The target is a helix-turn-helix domain-containing protein from Sinorhizobium.

Target sequence: MRRSQADKDVDATVGTNIRRFREISGISQKKLGDAIGVTFQQVQKYESGKDRISASKLVETARALGCDLNSLFAGIEIGDVTLAFPDHSTAALKLAANFDRIASSEQRAAIVLLVAALATPKNKPQLGIGPFRHWQFRDELSRSAA

Starting antibody Fv, with heavy (HC) and light (LC) chains each numbered sequentially: VH: QVQLQESGPGLVKPSETLSLTCTVSGFSVSDYNSHWVRQAPGKGLEWLGVILKSGFQFYNTPFTSRLTISVDTSKNQFSLKLSSVTAADTAVYYCARQDRTYFDHWGQGTLVTVSS VL: EIVLTQSPDFQSVTPKEKVTITCRASQSVNSKLHWYQQKPDQSPKLLIKHASTLHSGIPSRFSGSGSGTDFTLTINSLEAEDAATYYCQQFQHLPWTFGQGTKLEIK

Predicted complex (target, then binder):
Amino acid sequence: MRRSQADKDVDATVGTNIRRFREISGISQKKLGDAIGVTFQQVQKYESGKDRISASKLVETARALGCDLNSLFAGIEIGDVTLAFPDHSTAALKLAANFDRIASSEQRAAIVLLVAALATPKNKPQLGIGPFRHWQFRDELSRSAA
Amino acid sequence: QVQLQESGPGLVKPSETLSLTCTVSGFSVSDYNSHWVRQAPGKGLEWLGVILKSGFQFYNTPFTSRLTISVDTSKNQFSLKLSSVTAADTAVYYCARQDRTYFDHWGQGTLVTVSS
Amino acid sequence: EIVLTQSPDFQSVTPKEKVTITCRASQSVNSKLHWYQQKPDQSPKLLIKHASTLHSGIPSRFSGSGSGTDFTLTINSLEAEDAATYYCQQFQHLPWTFGQGTKLEIK
């Protein structure tokens, strides 16, 4: 036994998302396979969750399908957060990028509290935990303790 | 021959739900991706969303909370429901079939006016 | 979201002239761009697939070119029935988007 049932469930969800984005793109499993350097049989195994897909092939797949990488993880729960398709305004994305450039950890923490105080409970879903956003946010807060 | 035909009320009151049906003939709705596109009077085309032949939906960003696209294979139809409408939702609504990457057949369009 | 900007918005043209319509994408769409024609009070009709491939049944006076961010629809020797609004449409990224349209009228 090489994968737990939890691992198989994640791989199946990722595979389903790959299939959905491939289908809207109107391309065959063979055409996707050609784009990412695998056979169509291997694409079929990825889409069914029978084989796990490596991170590098998943990036190539997102690029070939013209979708954000996070979209391929939609429906996967991480702690109290379920990942969703990206749905943020340009202004929200600019705010997030500028936030990472604020040198003072105290100022970053203050901004988090201000935004939380101003946000209504039903304006936007909580952001999903992704490698870039979660990692950057946690790392910035941890450094503030120094 | 391949045909798509939109039907539904032409007048909807603000805050209510706009409901349209596309009846298709000459093909099975289960074999193609089915789209809704709209066009406000004097304006351009706006993609609303799709129901894939597999049953999964994608919606354009402004509509993710208000739009539902569904299919009824026994009637060879697919449908649009748009809740909480305003005057900004006044438009001609088209259903369209996706073949491979493009919309190869369109309905004639139906004007829906949102007014008190 | 990928914004498609067409130019010009409107053009009044003489029959038999060459007409050029441009579509600029806010980011690369490779060749994943279609052109549609919409005559007054009609549904859109597919003209050009994948930037440059003529759809079946479309007259050879229509052609498309470009890739990446810059695309062109050309009508060689305009006919009276070509009076319509023309839309580019990208399918590289969801949501799928259309250009704002270019309206051609006959002088």
């Amino acid at each position: 036994m090489r994968r737990s049932q939890a691992d198989k469930d994640v791989d199946a969800t990722v595979g389903t998302n790959i299939r959905r984005f491939r289908e809207i793109s109107g391309i065959s499993q063979k055409k996707l396979g050609d784009a990412i350097g695998v056979t169509f049989q291997q694409v079929q195994k990825y889409e069914s969750g029978k084989d796990r897909i490596s991170a590098s092939k998943l990036v190539e797949t997102a690029r070939a399908l013209g979708c954000d990488l996070n979209s391929l993880f939609a429906g996967i729960e991480i702690g109290d957060v379920t990942l969703a398709f990206p749905d943020h305004s340009t202004a929200a994305l600019k705010l997030a990028a500028n936030f990472d450039r604020i040198a003072s950890s105290e100022q970053r923490a203050a901004i988090v509290l201000l935004v939380a105080a101003l946000a209504t409970p039903k304006n936007k879903p909580q952001l999903g935990i992704g490698p870039f956003r979660h990692w950057q946010f946690r790392d910035e807060l941890s450094r503030s303790a120094a | 021959q391949v045909q798509l035909q939109e039907s539904g009320p032409g007048l909807v009151k603000p805050s209510e739900t706009l409901s349209l049906t596309c009846t298709v003939s000459g093909f099975s709705v289960s074999d193609y991706n089915s789209h809704w596109v709209r066009q406000a009077p004097g304006k351009g085309l706006e993609w609303l969303g799709v129901i894939l032949k597999s049953g999964f939906q994608f919606y354009n960003t402004p509509f993710t909370s208000r739009l539902t696209i569904s299919v009824d294979t026994s009637k060879n139809q697919f449908s649009l429901k748009l809740s909480s409408v305003t005057a900004a939702d006044t438009a001609v609504y088209y259903c369209a079939r996706q073949d491979r990457t493009y919309f190869d057949h369109w309905g004639q369009g139906t004007l829906v006016t949102v007014s008190s | 979201e990928i914004v498609l900007t067409q130019s010009p918005d409107f053009q009044s043209v003489t029959p038999k002239e060459k007409v050029t319509i441009t579509c600029r994408a806010s980011q690369s769409v490779n060749s994943k761009l279609h052109w549609y024609q919409q005559k007054p009070d009609q549904s859109p009709k597919l003209l050009i697939k994948h930037a440059s491939t003529l759809h079946s049944g479309i007259p050879s006076r229509f052609s498309g070119s470009g890739s990446g961010t810059d695309f062109t629809l050309t009508i060689n020797s305009l006919e009276a029935e070509d009076a319509a609004t023309y839309y580019c449409q990208q399918f590289q990224h969801l949501p799928w988007t259309f250009g704002q349209g270019t309206k051609l009228e006959i002088k």

All structures and effects on binding described here are computed predictions, not laboratory measurements.

## Round 1: HC 58 and 100, LC 94

Together, HC F58M, HC R100E and LC L94I are predicted to be beneficial. In CDR-H2, the flexible methionine covers the same helical patch as the phenylalanine, target R20, F21 and I24. HC R100 only grazes target G26, while glutamate also brushes I24 and S25. LC I94 keeps the leucine's contact with target F21 but loses I24.

The pose shifts, bringing HC L52 against target E23. No single replacement can take the credit, and all three enter the template, the best design so far.

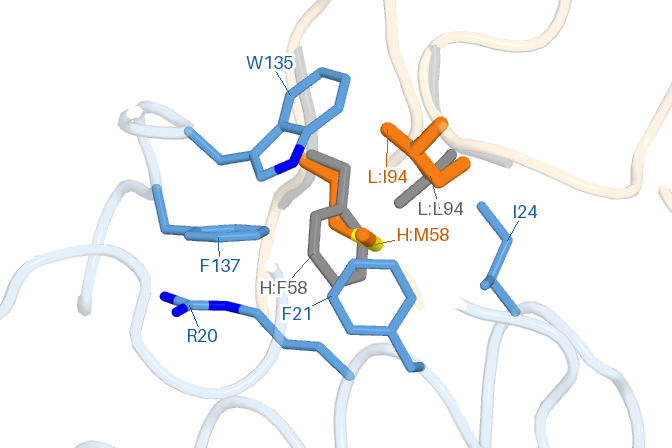
HC F58M and LC L94I near target R20, F21 and I24, with the old binder laid onto the new pose (old side chains gray, new orange, target blue). Throughout, dashed lines are the polar contacts of just the one model drawn; a bond that most other predictions lack is treated as absent in the text.

## Round 2: HC 57 and 58, LC 94

With HC Q57T, HC M58L and LC I94L, predicted affinity falls. In a shifted pose, HC T57 still grazes target R20 but no longer S142, and LC L94 regains target I24. HC L58 keeps target R20 and I24 but loses F21, so the shorter, branched side chain may lack the necessary reach. The template stays.

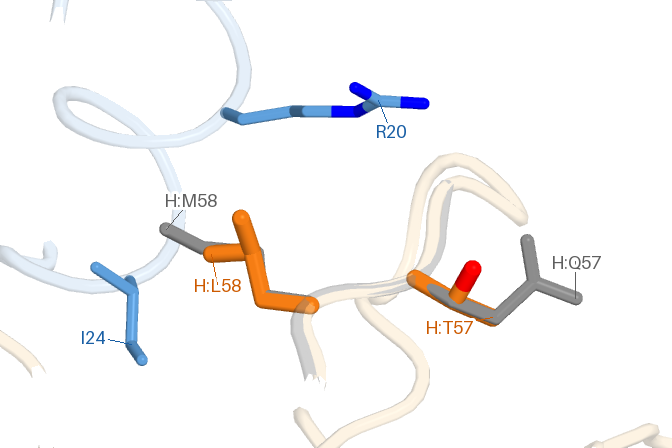
HC M58L and Q57T beside target R20 and I24, with the old binder laid onto the new pose.

## Round 3: HC 56 and 98

HC F56W with HC Q98Y is computed to be strongly unfavorable. In the template, HC F56 rests on target T16 and R20, and HC Q98 hydrogen-bonds to the backbone of target I24. The variant has no reliable pose and is dropped. Larger rings could crowd the site, and tyrosine may be unable to reproduce the glutamine's bond.

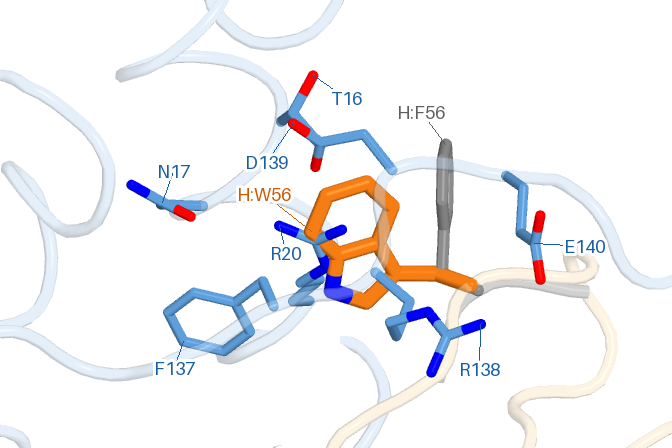
HC F56W on the earlier pose, near target T16, N17 and R20.

## Round 4: HC 58, LC 32

The pair HC M58Y and LC K32R is predicted to destabilize the complex greatly, so the template stands. HC M58 lies against target R20, F21 and I24, while LC K32 skims target L65 and G66. The variant's contacts are uncertain. Burying a tyrosine hydroxyl in a largely nonpolar patch could be costly, though the arginine may also contribute.

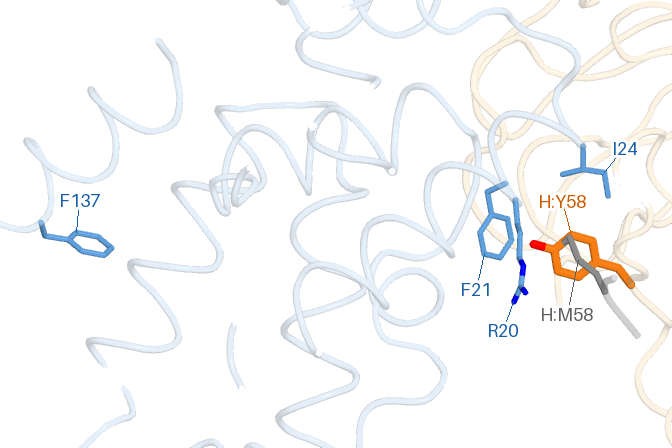
HC M58Y with target R20, F21 and I24.

## Round 5: HC 35 and 101, LC 32

HC H35F, HC T101R and LC K32R are heavily disfavored by the calculation and are not kept. The original residues make only glancing contacts: HC H35 with target I24, HC T101 with target S25, and LC K32 with target L65 and G66. All three side chains grow, and the binder can no longer be placed confidently. A light contact need not mean there is room to spare.

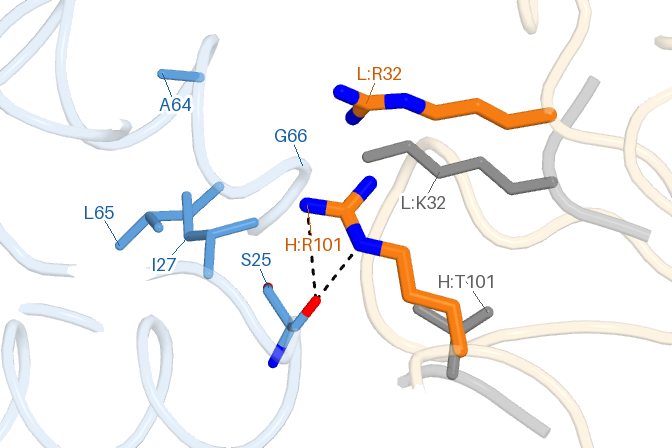
HC T101R and LC K32R near target S25, L65 and G66.

## Round 6: HC 59, LC 92 and 95

After HC Y59D, LC Q92M and LC P95L, predicted affinity falls sharply. No dependable pose emerges, and the template is retained. LC Q92 hydrogen-bonds to the backbone of G66 in a target loop, which a methionine side chain cannot do in the same way. HC Y59 and LC P95 have no consistent target contact, but they may hold their interface neighbors in position.

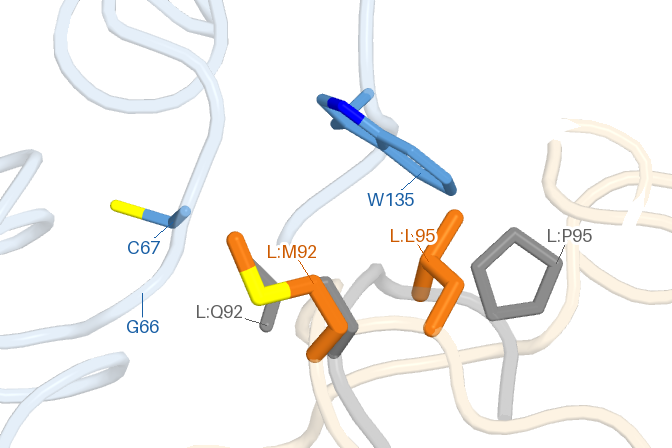
LC Q92M and P95L on the earlier pose, with target G66, C67 and W135.

## Round 7: HC 98 and 100, LC 94

The set HC Q98V, HC E100S and LC I94L is predicted to be highly deleterious. Its pose is unresolved, and it is set aside. HC E100 only brushes the target, and both leucine and isoleucine at LC 94 reach target F21 in earlier designs. Suspicion therefore falls on valine, which lacks the amide that bonds HC Q98 to the target I24 backbone.

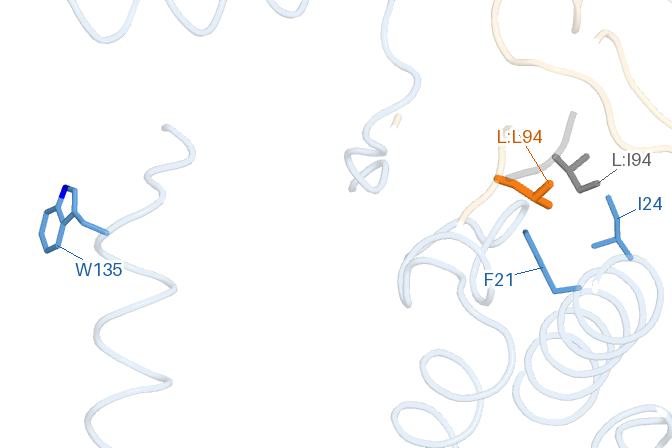
LC I94L beside target F21, I24 and W135.

## Round 8: HC 54 and 55, LC 94

Combining HC S54Y, HC G55K and LC I94L is computed to be very unfavorable, and the template is unchanged. With no trustworthy pose, the old contacts are the only guide. HC S54 hydrogen-bonds to target E23, and tyrosine would put its hydroxyl much farther out. HC G55 makes no lasting contact but may help the loop turn, while the LC replacement could alter packing against target F21.

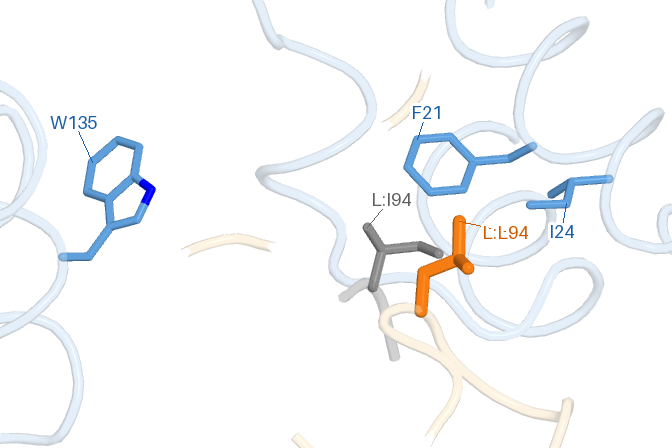
LC I94L with target F21, I24 and W135.

## Round 9: HC 57 and 58, LC 93

HC Q57I, HC M58L and LC H93Y are predicted to destabilize the complex severely, and none is kept. In the template, HC Q57 grazes target R20 and S142, and LC H93 has no persistent partner. HC L58 may again miss target F21, but it allows a pose in round 2, so the contacts do not explain why this variant lacks a convincing one.

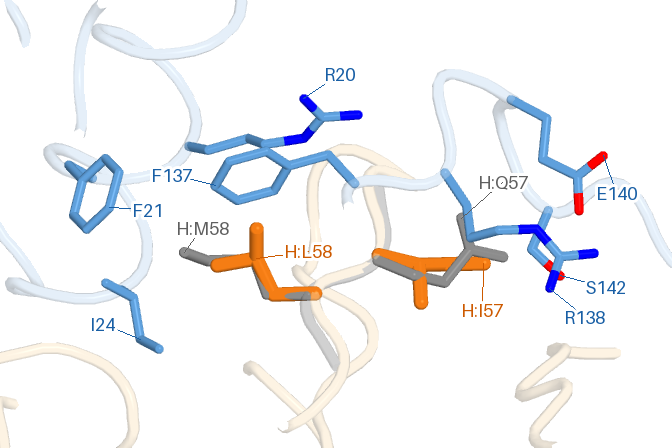
HC M58L and Q57I on the earlier pose, near target R20, F21, I24 and S142.

## Round 10: HC 33 and 59

With HC N33W and HC Y59D, predicted affinity drops steeply. The binding mode becomes uncertain, and the template stays. HC N33, in CDR-H1, hydrogen-bonds to the backbone of target E23, a geometry that a bulky indole is unlikely to preserve. HC Y59D, shared with round 6, may do indirect harm.

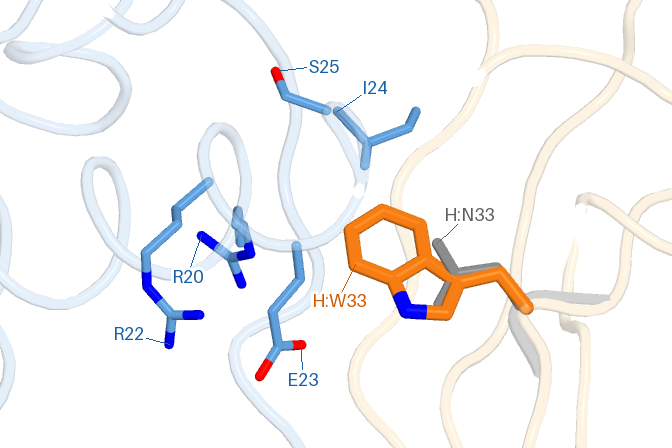
HC N33W on the earlier pose, near target R20, E23 and I24.

## Round 11: HC 56 and 57, LC 93

HC F56G, HC Q57T and LC H93R are favored by the calculation and form the new template. Glycine gives up the ring's packing on target T16 and R20, leaving a faint touch on R20, which HC T57 also grazes. LC R93 forms a salt bridge with target D68, where histidine had no regular partner.

The charge pair may offset the lost packing, or glycine may let CDR-H2 settle more comfortably. HC Q57T also appears in the disfavored round 2, a reminder that a group's outcome is no verdict on each member.

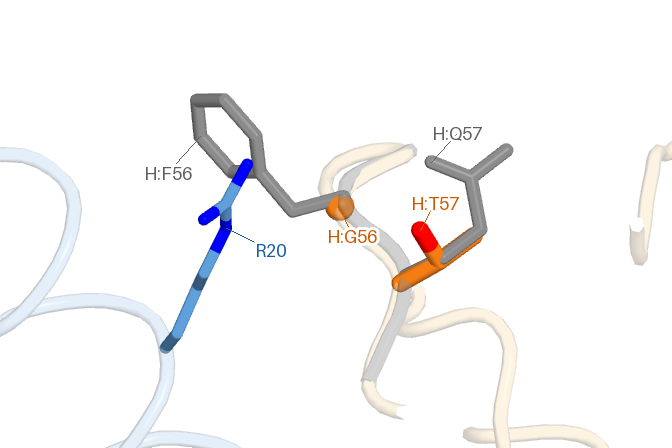
HC Q57T and F56G beside target R20, with the old binder laid onto the new pose.

## Round 12: HC 35, 98 and 101

The HC replacements H35W, Q98M and T101Y are predicted to be strongly deleterious. They yield no credible pose and are discarded. Large rings replace HC H35 and T101, which skim target I24 and S25 respectively, and methionine removes the amide that bonds to the target I24 backbone. Crowding and a lost hydrogen bond are both plausible causes.

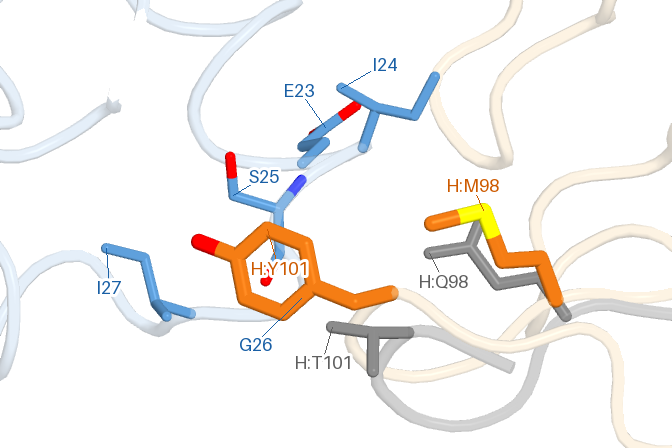
HC T101Y and Q98M on the earlier pose, along target E23 to I27.

## Round 13: HC 58, LC 96

HC M58D plus LC W96M is computed to be highly unfavorable, so the template holds. Both original residues press on target I24, and HC M58 also covers target R20 and F21. The variant cannot be positioned reliably. Although aspartate could in principle pair with target R20, it probably buries a charge against nonpolar side chains, just as the broad tryptophan surface is removed.

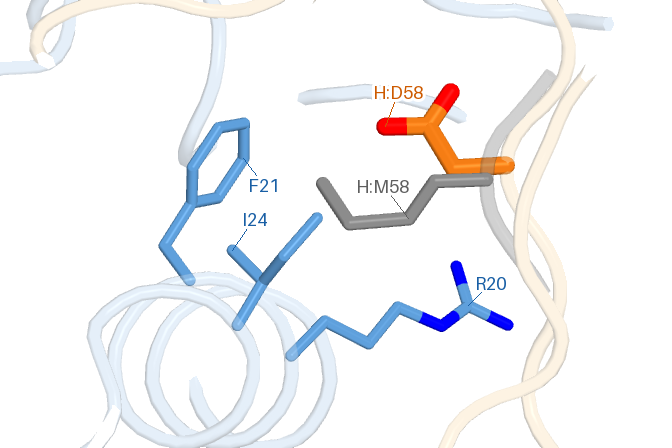
HC M58D on the earlier pose, with target R20, F21 and I24.

## Round 14: HC 56, LC 94

HC G56D with LC I94Q is predicted to be deleterious and is not carried forward. The pose moves, and HC D56 packs against target R20 without an evident salt bridge. LC Q94 contacts target F21 and I24, as isoleucine does in the current template. The partners are the same, but a polar amide probably suits them less well than a hydrocarbon.

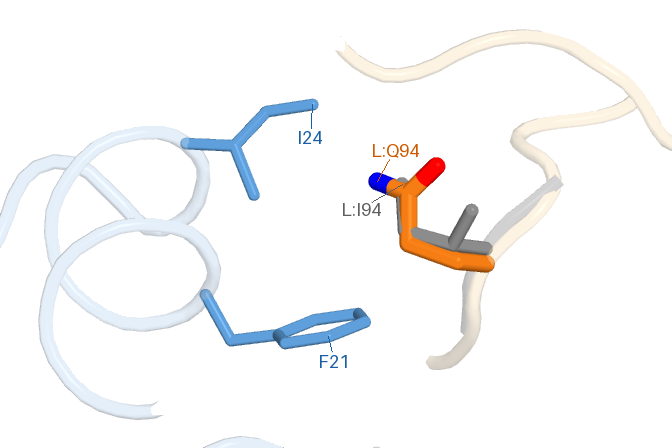
LC I94Q beside target F21 and I24, with the old binder laid onto the new pose.

## Round 15: HC 58, LC 93

With HC M58F and LC R93H, predicted affinity rises, and both enter the template. HC F58 covers target R20, F21 and I24 as methionine does, but with a rigid ring. LC H93 gives up the salt bridge and only grazes target D68.

As the pose shifts, HC K43 gains a salt bridge with target E106, HC T57 a backbone hydrogen bond to target R20, and HC T61 packing on target D100. These gains may outweigh the lost charge pair. Methionine at HC 58 belongs to the favored set in round 1, so the preference here may depend on the surrounding residues.

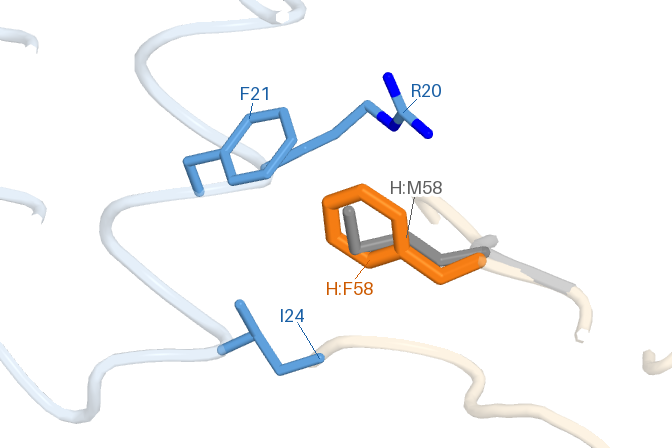
HC M58F against target R20, F21 and I24, with the old binder laid onto the new pose.

## What the predictions favor

The round 15 design is the best overall: VH: QVQLQESGPGLVKPSETLSLTCTVSGFSVSDYNSHWVRQAPGKGLEWLGVILKSGGTFYNTPFTSRLTISVDTSKNQFSLKLSSVTAADTAVYYCARQDETYFDHWGQGTLVTVSS VL: EIVLTQSPDFQSVTPKEKVTITCRASQSVNSKLHWYQQKPDQSPKLLIKHASTLHSGIPSRFSGSGSGTDFTLTINSLEAEDAATYYCQQFQHIPWTFGQGTKLEIK

It differs from the start by HC F56G, Q57T and R100E and LC L94I. It is computed to be far more favorable than the start, with a confidently modelled interface.

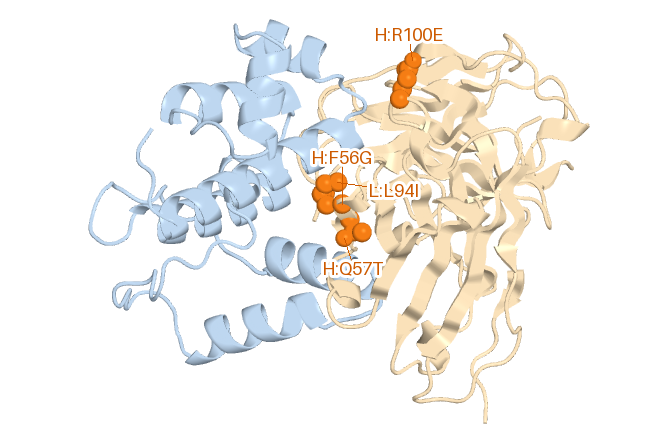
The whole final complex, with the target pale blue, the binder pale orange and side chains that differ from the start as orange spheres.

The predictions favor nonpolar cover over target R20, F21 and I24, supplied by HC L52, phenylalanine or methionine at HC 58, LC I94 and LC W96. Around this patch they favor amides that bond to the target backbone (HC N33 to E23, HC Q98 to I24 and LC Q92 to G66) and a small hydroxyl at HC 54 for target E23. Glycine and threonine suit HC 56 and 57, and a salt bridge from LC 93 is optional. Farther out, HC K43 and LC E1 pair with target E106 and R108, though neither binder position is varied.

The predictions disfavor designs that put polar or charged side chains at HC 58 or LC 94, replace the hydrogen-bonding amides or serine, or add bulk at HC 35, HC 101 or LC 32. Replacing possible loop supports such as HC G55, HC Y59 and LC P95 also looks risky. Because every round combines replacements, each of these preferences remains an inference.